# Refining a nanobody against a Chlamydiota ferredoxin-type protein

The target was a 2Fe-2S ferredoxin-type domain-containing protein from Chlamydiota.

Target sequence, possibly a single domain: MVKIKFHQAQKELNVSSGSEFLDIPGLPIQFGCKHGTCGTCSIRILCGMENLTKISPREGQTLKQKDLDPTHRLACQCAINGPVEIF

Starting nanobody, numbered sequentially like the target: QVQLVESGGGLVQAGGSLRLSCAASGAINHIPLFTWFRQAPGKEREFVAAVTWNGGSPTYLPSVKGRFTISRDNAKNTVYLQMSSLKPEDTAVYYCGGAEGLDYYSGKSKVYWGQGTQVTVSS

All structures and effects described here are model predictions, and none was tested experimentally.

## CDR1 and CDR3 against the target's R44, M49 and P70

Round 1 made the replacement L33W in the nanobody's CDR1, and the variant was expected to be a much weaker binder. Leucine had rested against R44, on a strand of the target. With tryptophan, the complex could not be modelled reliably, perhaps because the large, rigid ring lacked room.

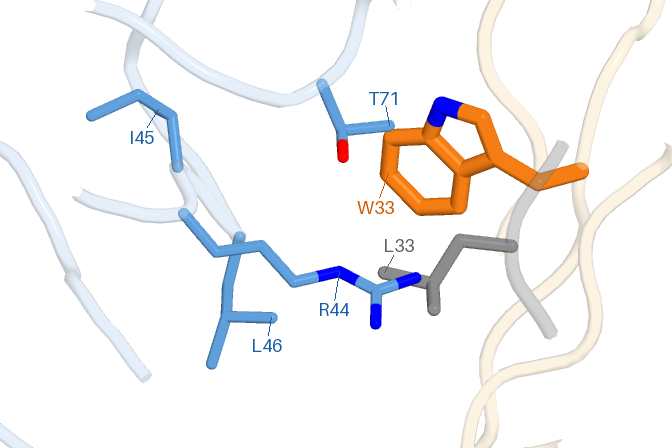
L33W near target R44, I45, L46 and T71, with the old side chain in gray, the new one in orange and target residues in blue. Dashes in these pictures mark polar contacts in a single prediction; the text follows the consensus of the predictions, so the two can differ.

Round 2 tried G101M in CDR3, which made the nanobody far less likely to bind, by the model. Glycine had only grazed the target's loop residues P70 and T71, and the variant had no dependable placement. Glycine permits close approaches and unusual backbone angles, and methionine may have prevented either.

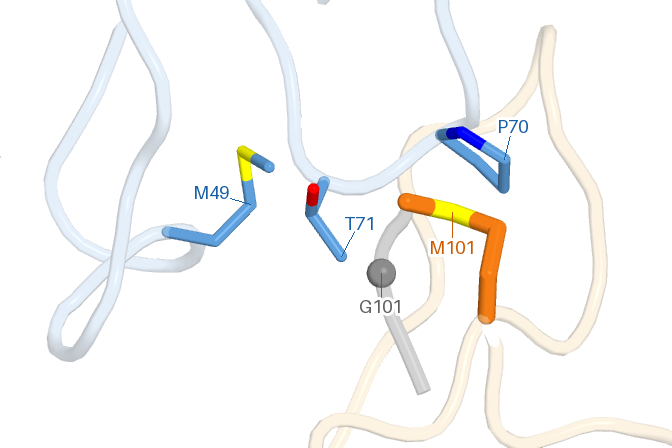
G101M laid onto the earlier design's pose, near target M49, P70 and T71.

Round 3 paired P32A with L33V in CDR1, giving a much weaker expected binder. P32 had lain against target D69, P70 and T71, and L33 against target R44. The new binding arrangement was uncertain. Both replacements removed nonpolar surface, but their effects could not be separated.

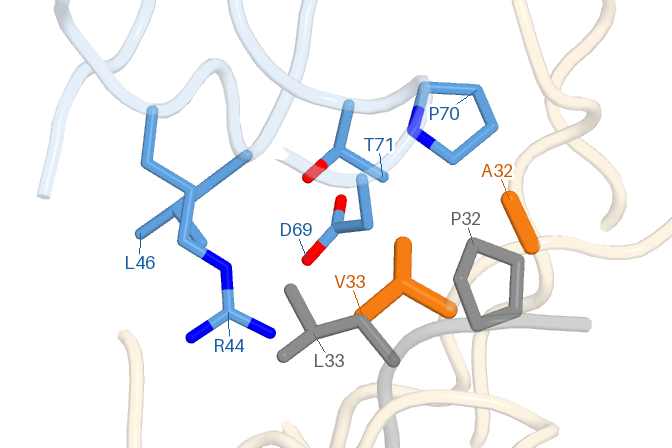
P32A and L33V near target R44, L46, D69, P70 and T71.

Round 4 introduced S109H in CDR3, and binding became far less likely, by the model. The small serine had sat against the target's helical residue M49. Histidine may have been too bulky there, although no trustworthy complex emerged to show it.

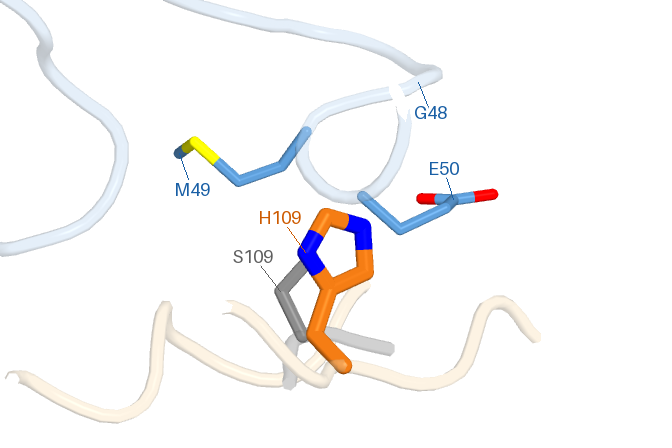
S109H near target G48, M49 and E50.

Round 5 combined G101N and Y104L in CDR3, for a variant expected to bind much more weakly. Y104 had covered target I55, K64 and P70, while G101 skimmed P70 and T71. The model could not settle on a position for this nanobody. Losing the glycine, the aromatic ring or both could have been responsible, and the starting design remained the parent sequence.

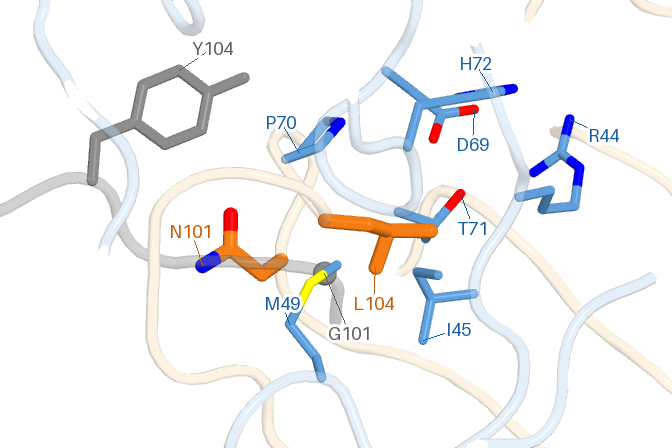
G101N and Y104L laid onto the earlier design's pose, near target M49, D69, P70 and T71.

## Around the target's D69–T71 loop

Round 6 brought together P32H in CDR1 and S106T in CDR3, and the result was expected to be a stronger binder. Where proline had touched target D69, P70 and T71, histidine touched only P70. Neither serine nor threonine at 106 contacted the target consistently. The contacts did not explain the gain, and neither replacement could be credited alone. Both entered the parent sequence.

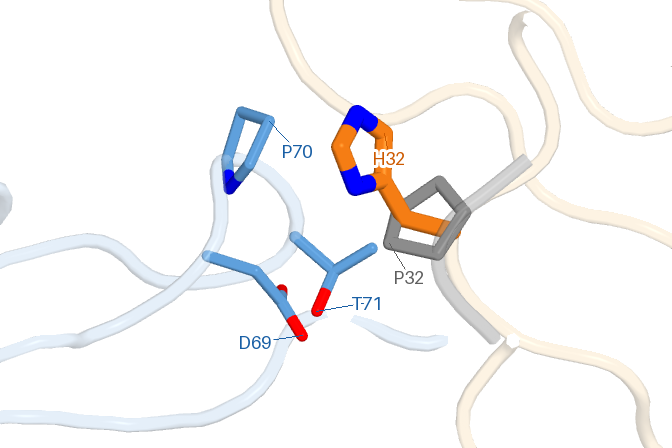
P32H beside target D69, P70 and T71.

Round 7 tested L102V in CDR3, which left the nanobody about as likely to bind, by the model. Valine preserved leucine's contacts with target M49 and I55 and its backbone hydrogen bond to target P70, and it also leaned on P70. A smaller aliphatic side chain apparently sufficed for this nonpolar patch, but the parent sequence kept leucine.

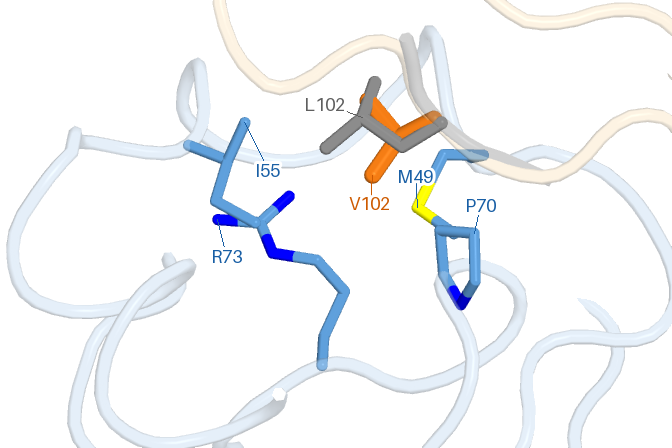
L102V among target M49, I55, P70 and R73.

Round 8 joined T59I in CDR2 with G101E, and a much weaker binder was expected. Isoleucine retained threonine's contact with target F87 and also reached target R44. Glutamate made no lasting contact. Elsewhere, the nanobody's L33 shifted from target R44 to T71, and L102 lost its backbone hydrogen bond to target P70. Given round 2, replacing the glycine was the likelier cause, though T59I was never tried alone.

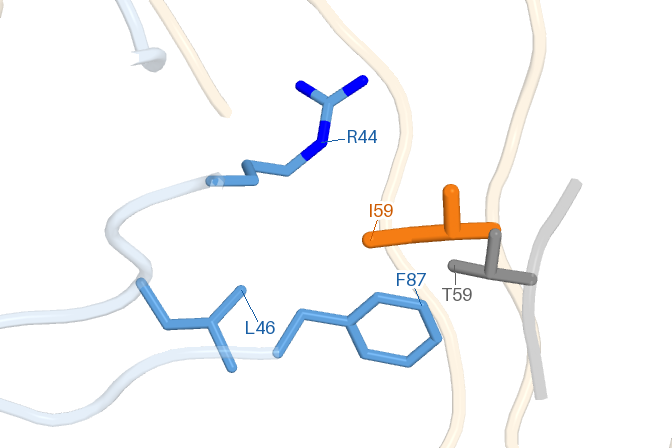
T59I near target R44, L46 and F87.

Round 9 made the replacement L33M, and the variant was less likely to bind, by the model. Methionine kept the contact with target R44 and extended to L46 and T71, so touching more residues did not make a better design. Leucine's compact, branched shape may simply have fitted better than a flexible chain.

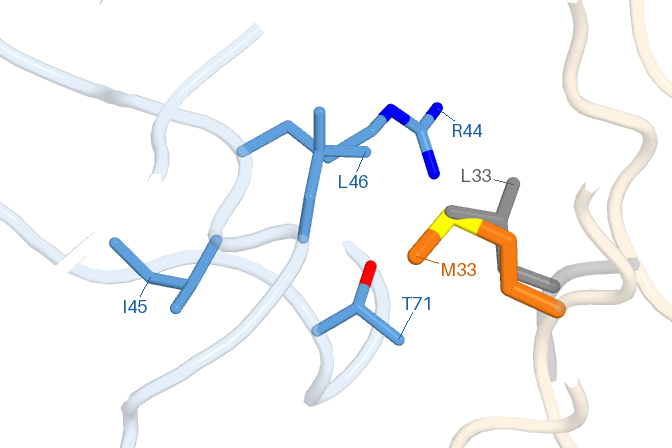
L33M near target R44, I45, L46 and T71.

Round 10 coupled Y104H with S109E, producing a much weaker expected binder. In the parent sequence, Y104 had spanned target I55, G60, K64 and P70, and S109 had met target M49. The variant could not be placed with confidence. A smaller, more polar ring or a charge beside methionine might each have suited these surfaces poorly.

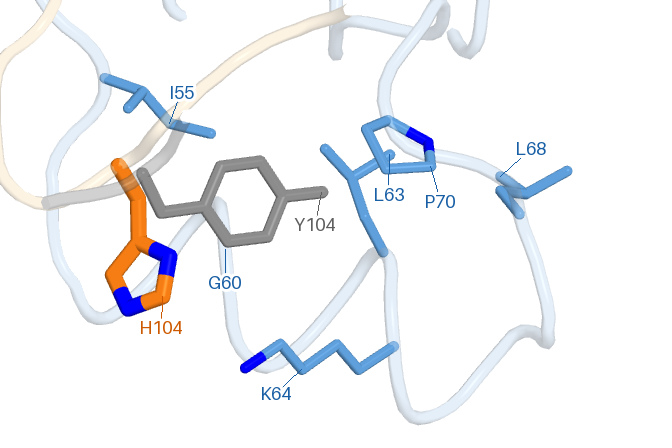
Y104H near target I55, G60, K64 and P70.

Round 11 tried G101A, which was far less likely to bind, by the model. Alanine lost glycine's light touch on target P70 and T71. As in round 8, the backbone hydrogen bond between L102 and target P70 disappeared, along with Y104's contact with target G60. Even a methyl group thus seemed to disturb how CDR3 lay on the target, consistent with every other variant at 101.

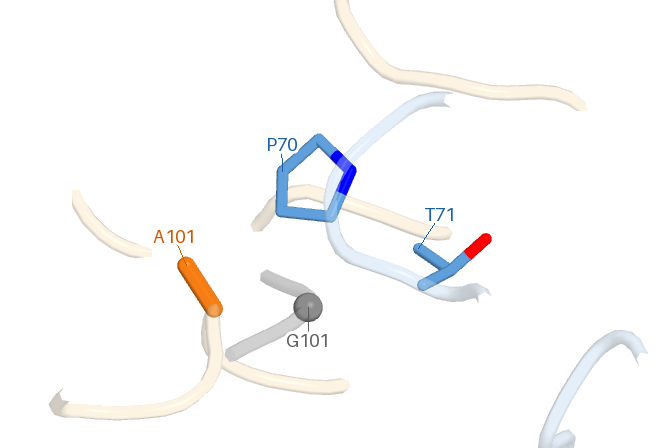
G101A beside target P70 and T71.

## The surface around the target's L46 and F87

Round 12 introduced A99V in CDR3, and the nanobody was expected to be a stronger binder. Alanine had scarcely reached target T71, whereas valine pressed against both T71 and F87. The nanobody's L33 and T35 also met F87, and H32 reached target D69. Some contacts were lost, including T59's with F87 and a salt bridge from framework E44 to target K3. Valine probably completed a largely nonpolar cluster around the F87 ring, and it joined the parent sequence.

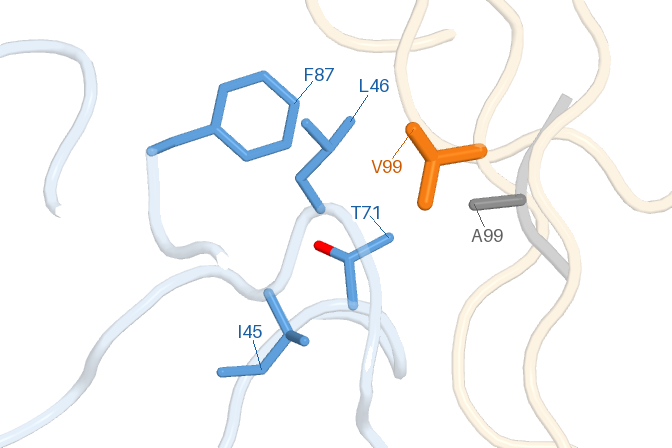
A99V near target I45, L46, T71 and F87.

Round 13 tested V111S in CDR3, making binding far less likely, by the model. Valine had nestled against target L46, but serine only brushed L46 and C47. The nanobody's L33 and T35 also let go of target F87. The salt bridge to target K3 returned, yet evidently could not make up for the lost hydrophobic packing.

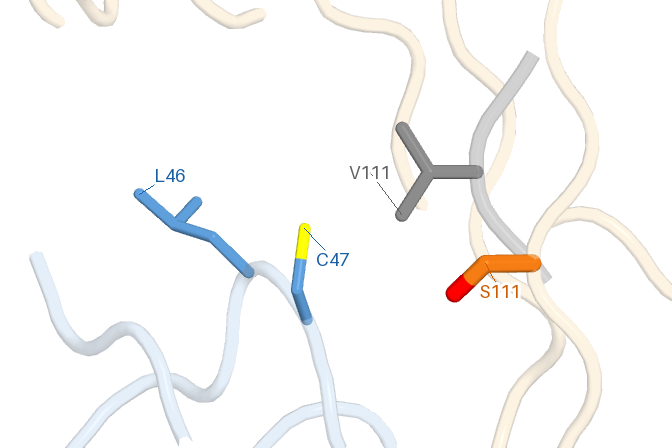
V111S beside target L46 and C47.

Round 14 made the replacement T35I in CDR1, and this variant was expected to be a much weaker binder. Threonine had touched target F87, while isoleucine made only a glancing contact with target L46. The nanobody's F37 and V99 lost F87, and V111 lost L46. The larger side chain may have crowded its neighbours, so extra hydrophobic bulk was no help here.

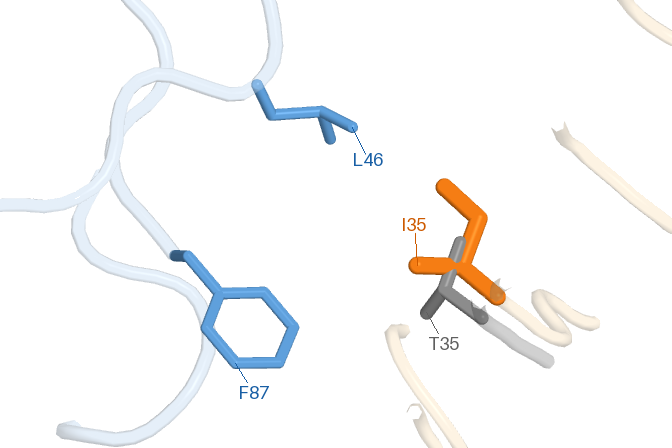
T35I near target L46 and F87.

## CDR3 against the target's M49, I55 and T71

Round 15 tried L102F, and the expected result was a weaker binder. Phenylalanine kept the contacts with target M49, I55 and P70, including the backbone hydrogen bond, and also reached L63 and R73. The contacts alone did not account for the decline, though the ring may have fitted less comfortably than leucine or valine.

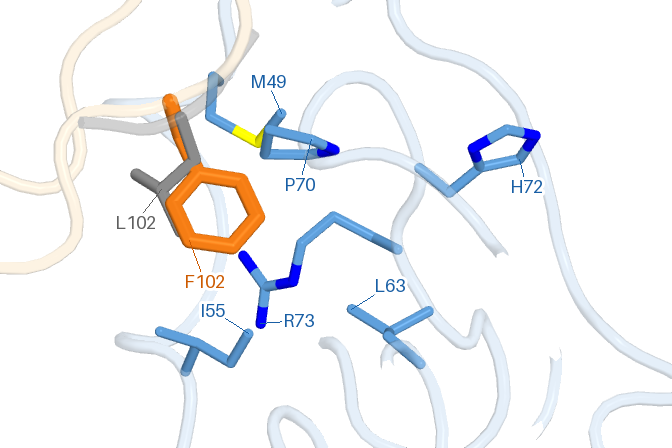
L102F among target M49, I55, L63, P70 and R73.

Round 16 introduced V99S, which left the nanobody less likely to bind, by the model. Serine lost valine's contact with target F87 and hardly met T71. The nanobody's L33, T35 and F37 lost F87 too, although its framework regained polar contacts with target K3, K5 and H7. This mirrored round 12 and supported the idea that valine held the cluster together.

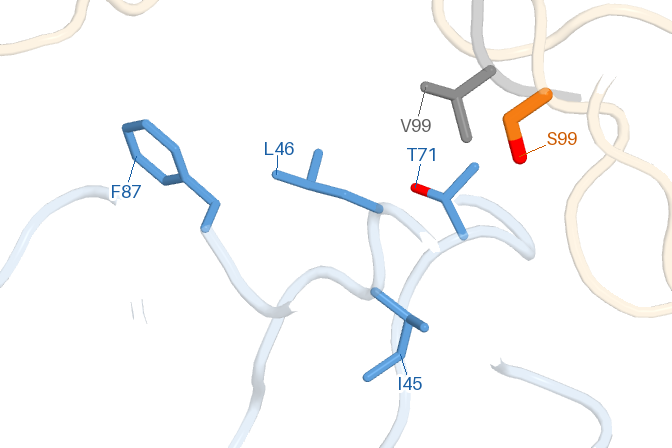
V99S near target I45, L46, T71 and F87.

Round 17 tested L102N, and a much weaker binder was expected. Asparagine still touched target M49 and I55 and kept the backbone hydrogen bond to P70, but no longer lay against that proline. The nanobody's L33 and T35 again lost target F87. Since the smaller valine had been tolerated, the likely problem was a polar amide on a nonpolar surface.

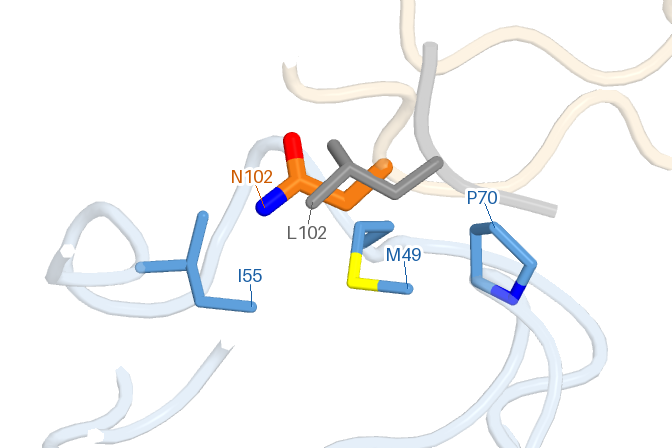
L102N near target M49, I55 and P70.

## What the predictions favor for this target

The best design was the parent sequence from round 12, carrying P32H, A99V and S106T. It was expected to be a much stronger binder than the starting nanobody, and its interface was modelled with confidence.

Final sequence: QVQLVESGGGLVQAGGSLRLSCAASGAINHIHLFTWFRQAPGKEREFVAAVTWNGGSPTYLPSVKGRFTISRDNAKNTVYLQMSSLKPEDTAVYYCGGVEGLDYYTGKSKVYWGQGTQVTVSS

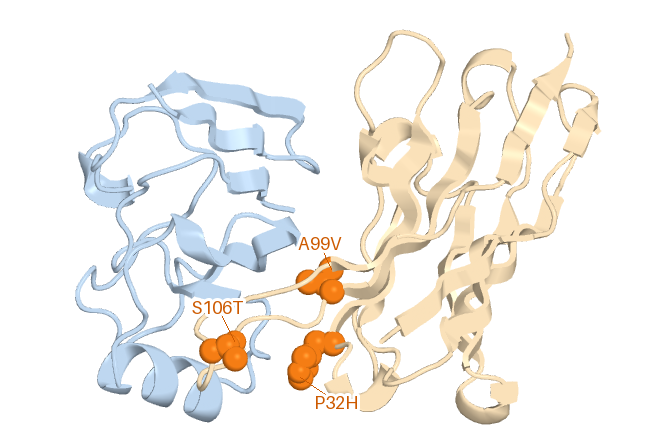
The whole final complex, with the target in pale blue, the nanobody in pale orange and side chains that differ from the start as orange spheres.

The predictions favored a closely fitted, mostly nonpolar interface. The nanobody's L33, T35, F37, F47 and V99 surrounded target F87, while F37, V111 and W113 covered target L46. Valine was preferred at 99 and 111, leucine at 33 and threonine at 35. At the edge, framework E44 and R45 formed salt bridges with target K5 and E85, though neither was varied.

Against target M49, I55 and P70, the model favored glycine at nanobody position 101, leucine or valine at 102 with its backbone hydrogen bond to P70, and a small serine at 109. Y104 seemed worth keeping, as did H32 with T106, but these were only tested in paired replacements.

The predictions argued against any side chain at 101, added bulk at 33, 35, 102 or 109, and polar residues at 99, 102 or 111. Matching the size and chemistry of each site appeared to matter more than reaching additional target residues.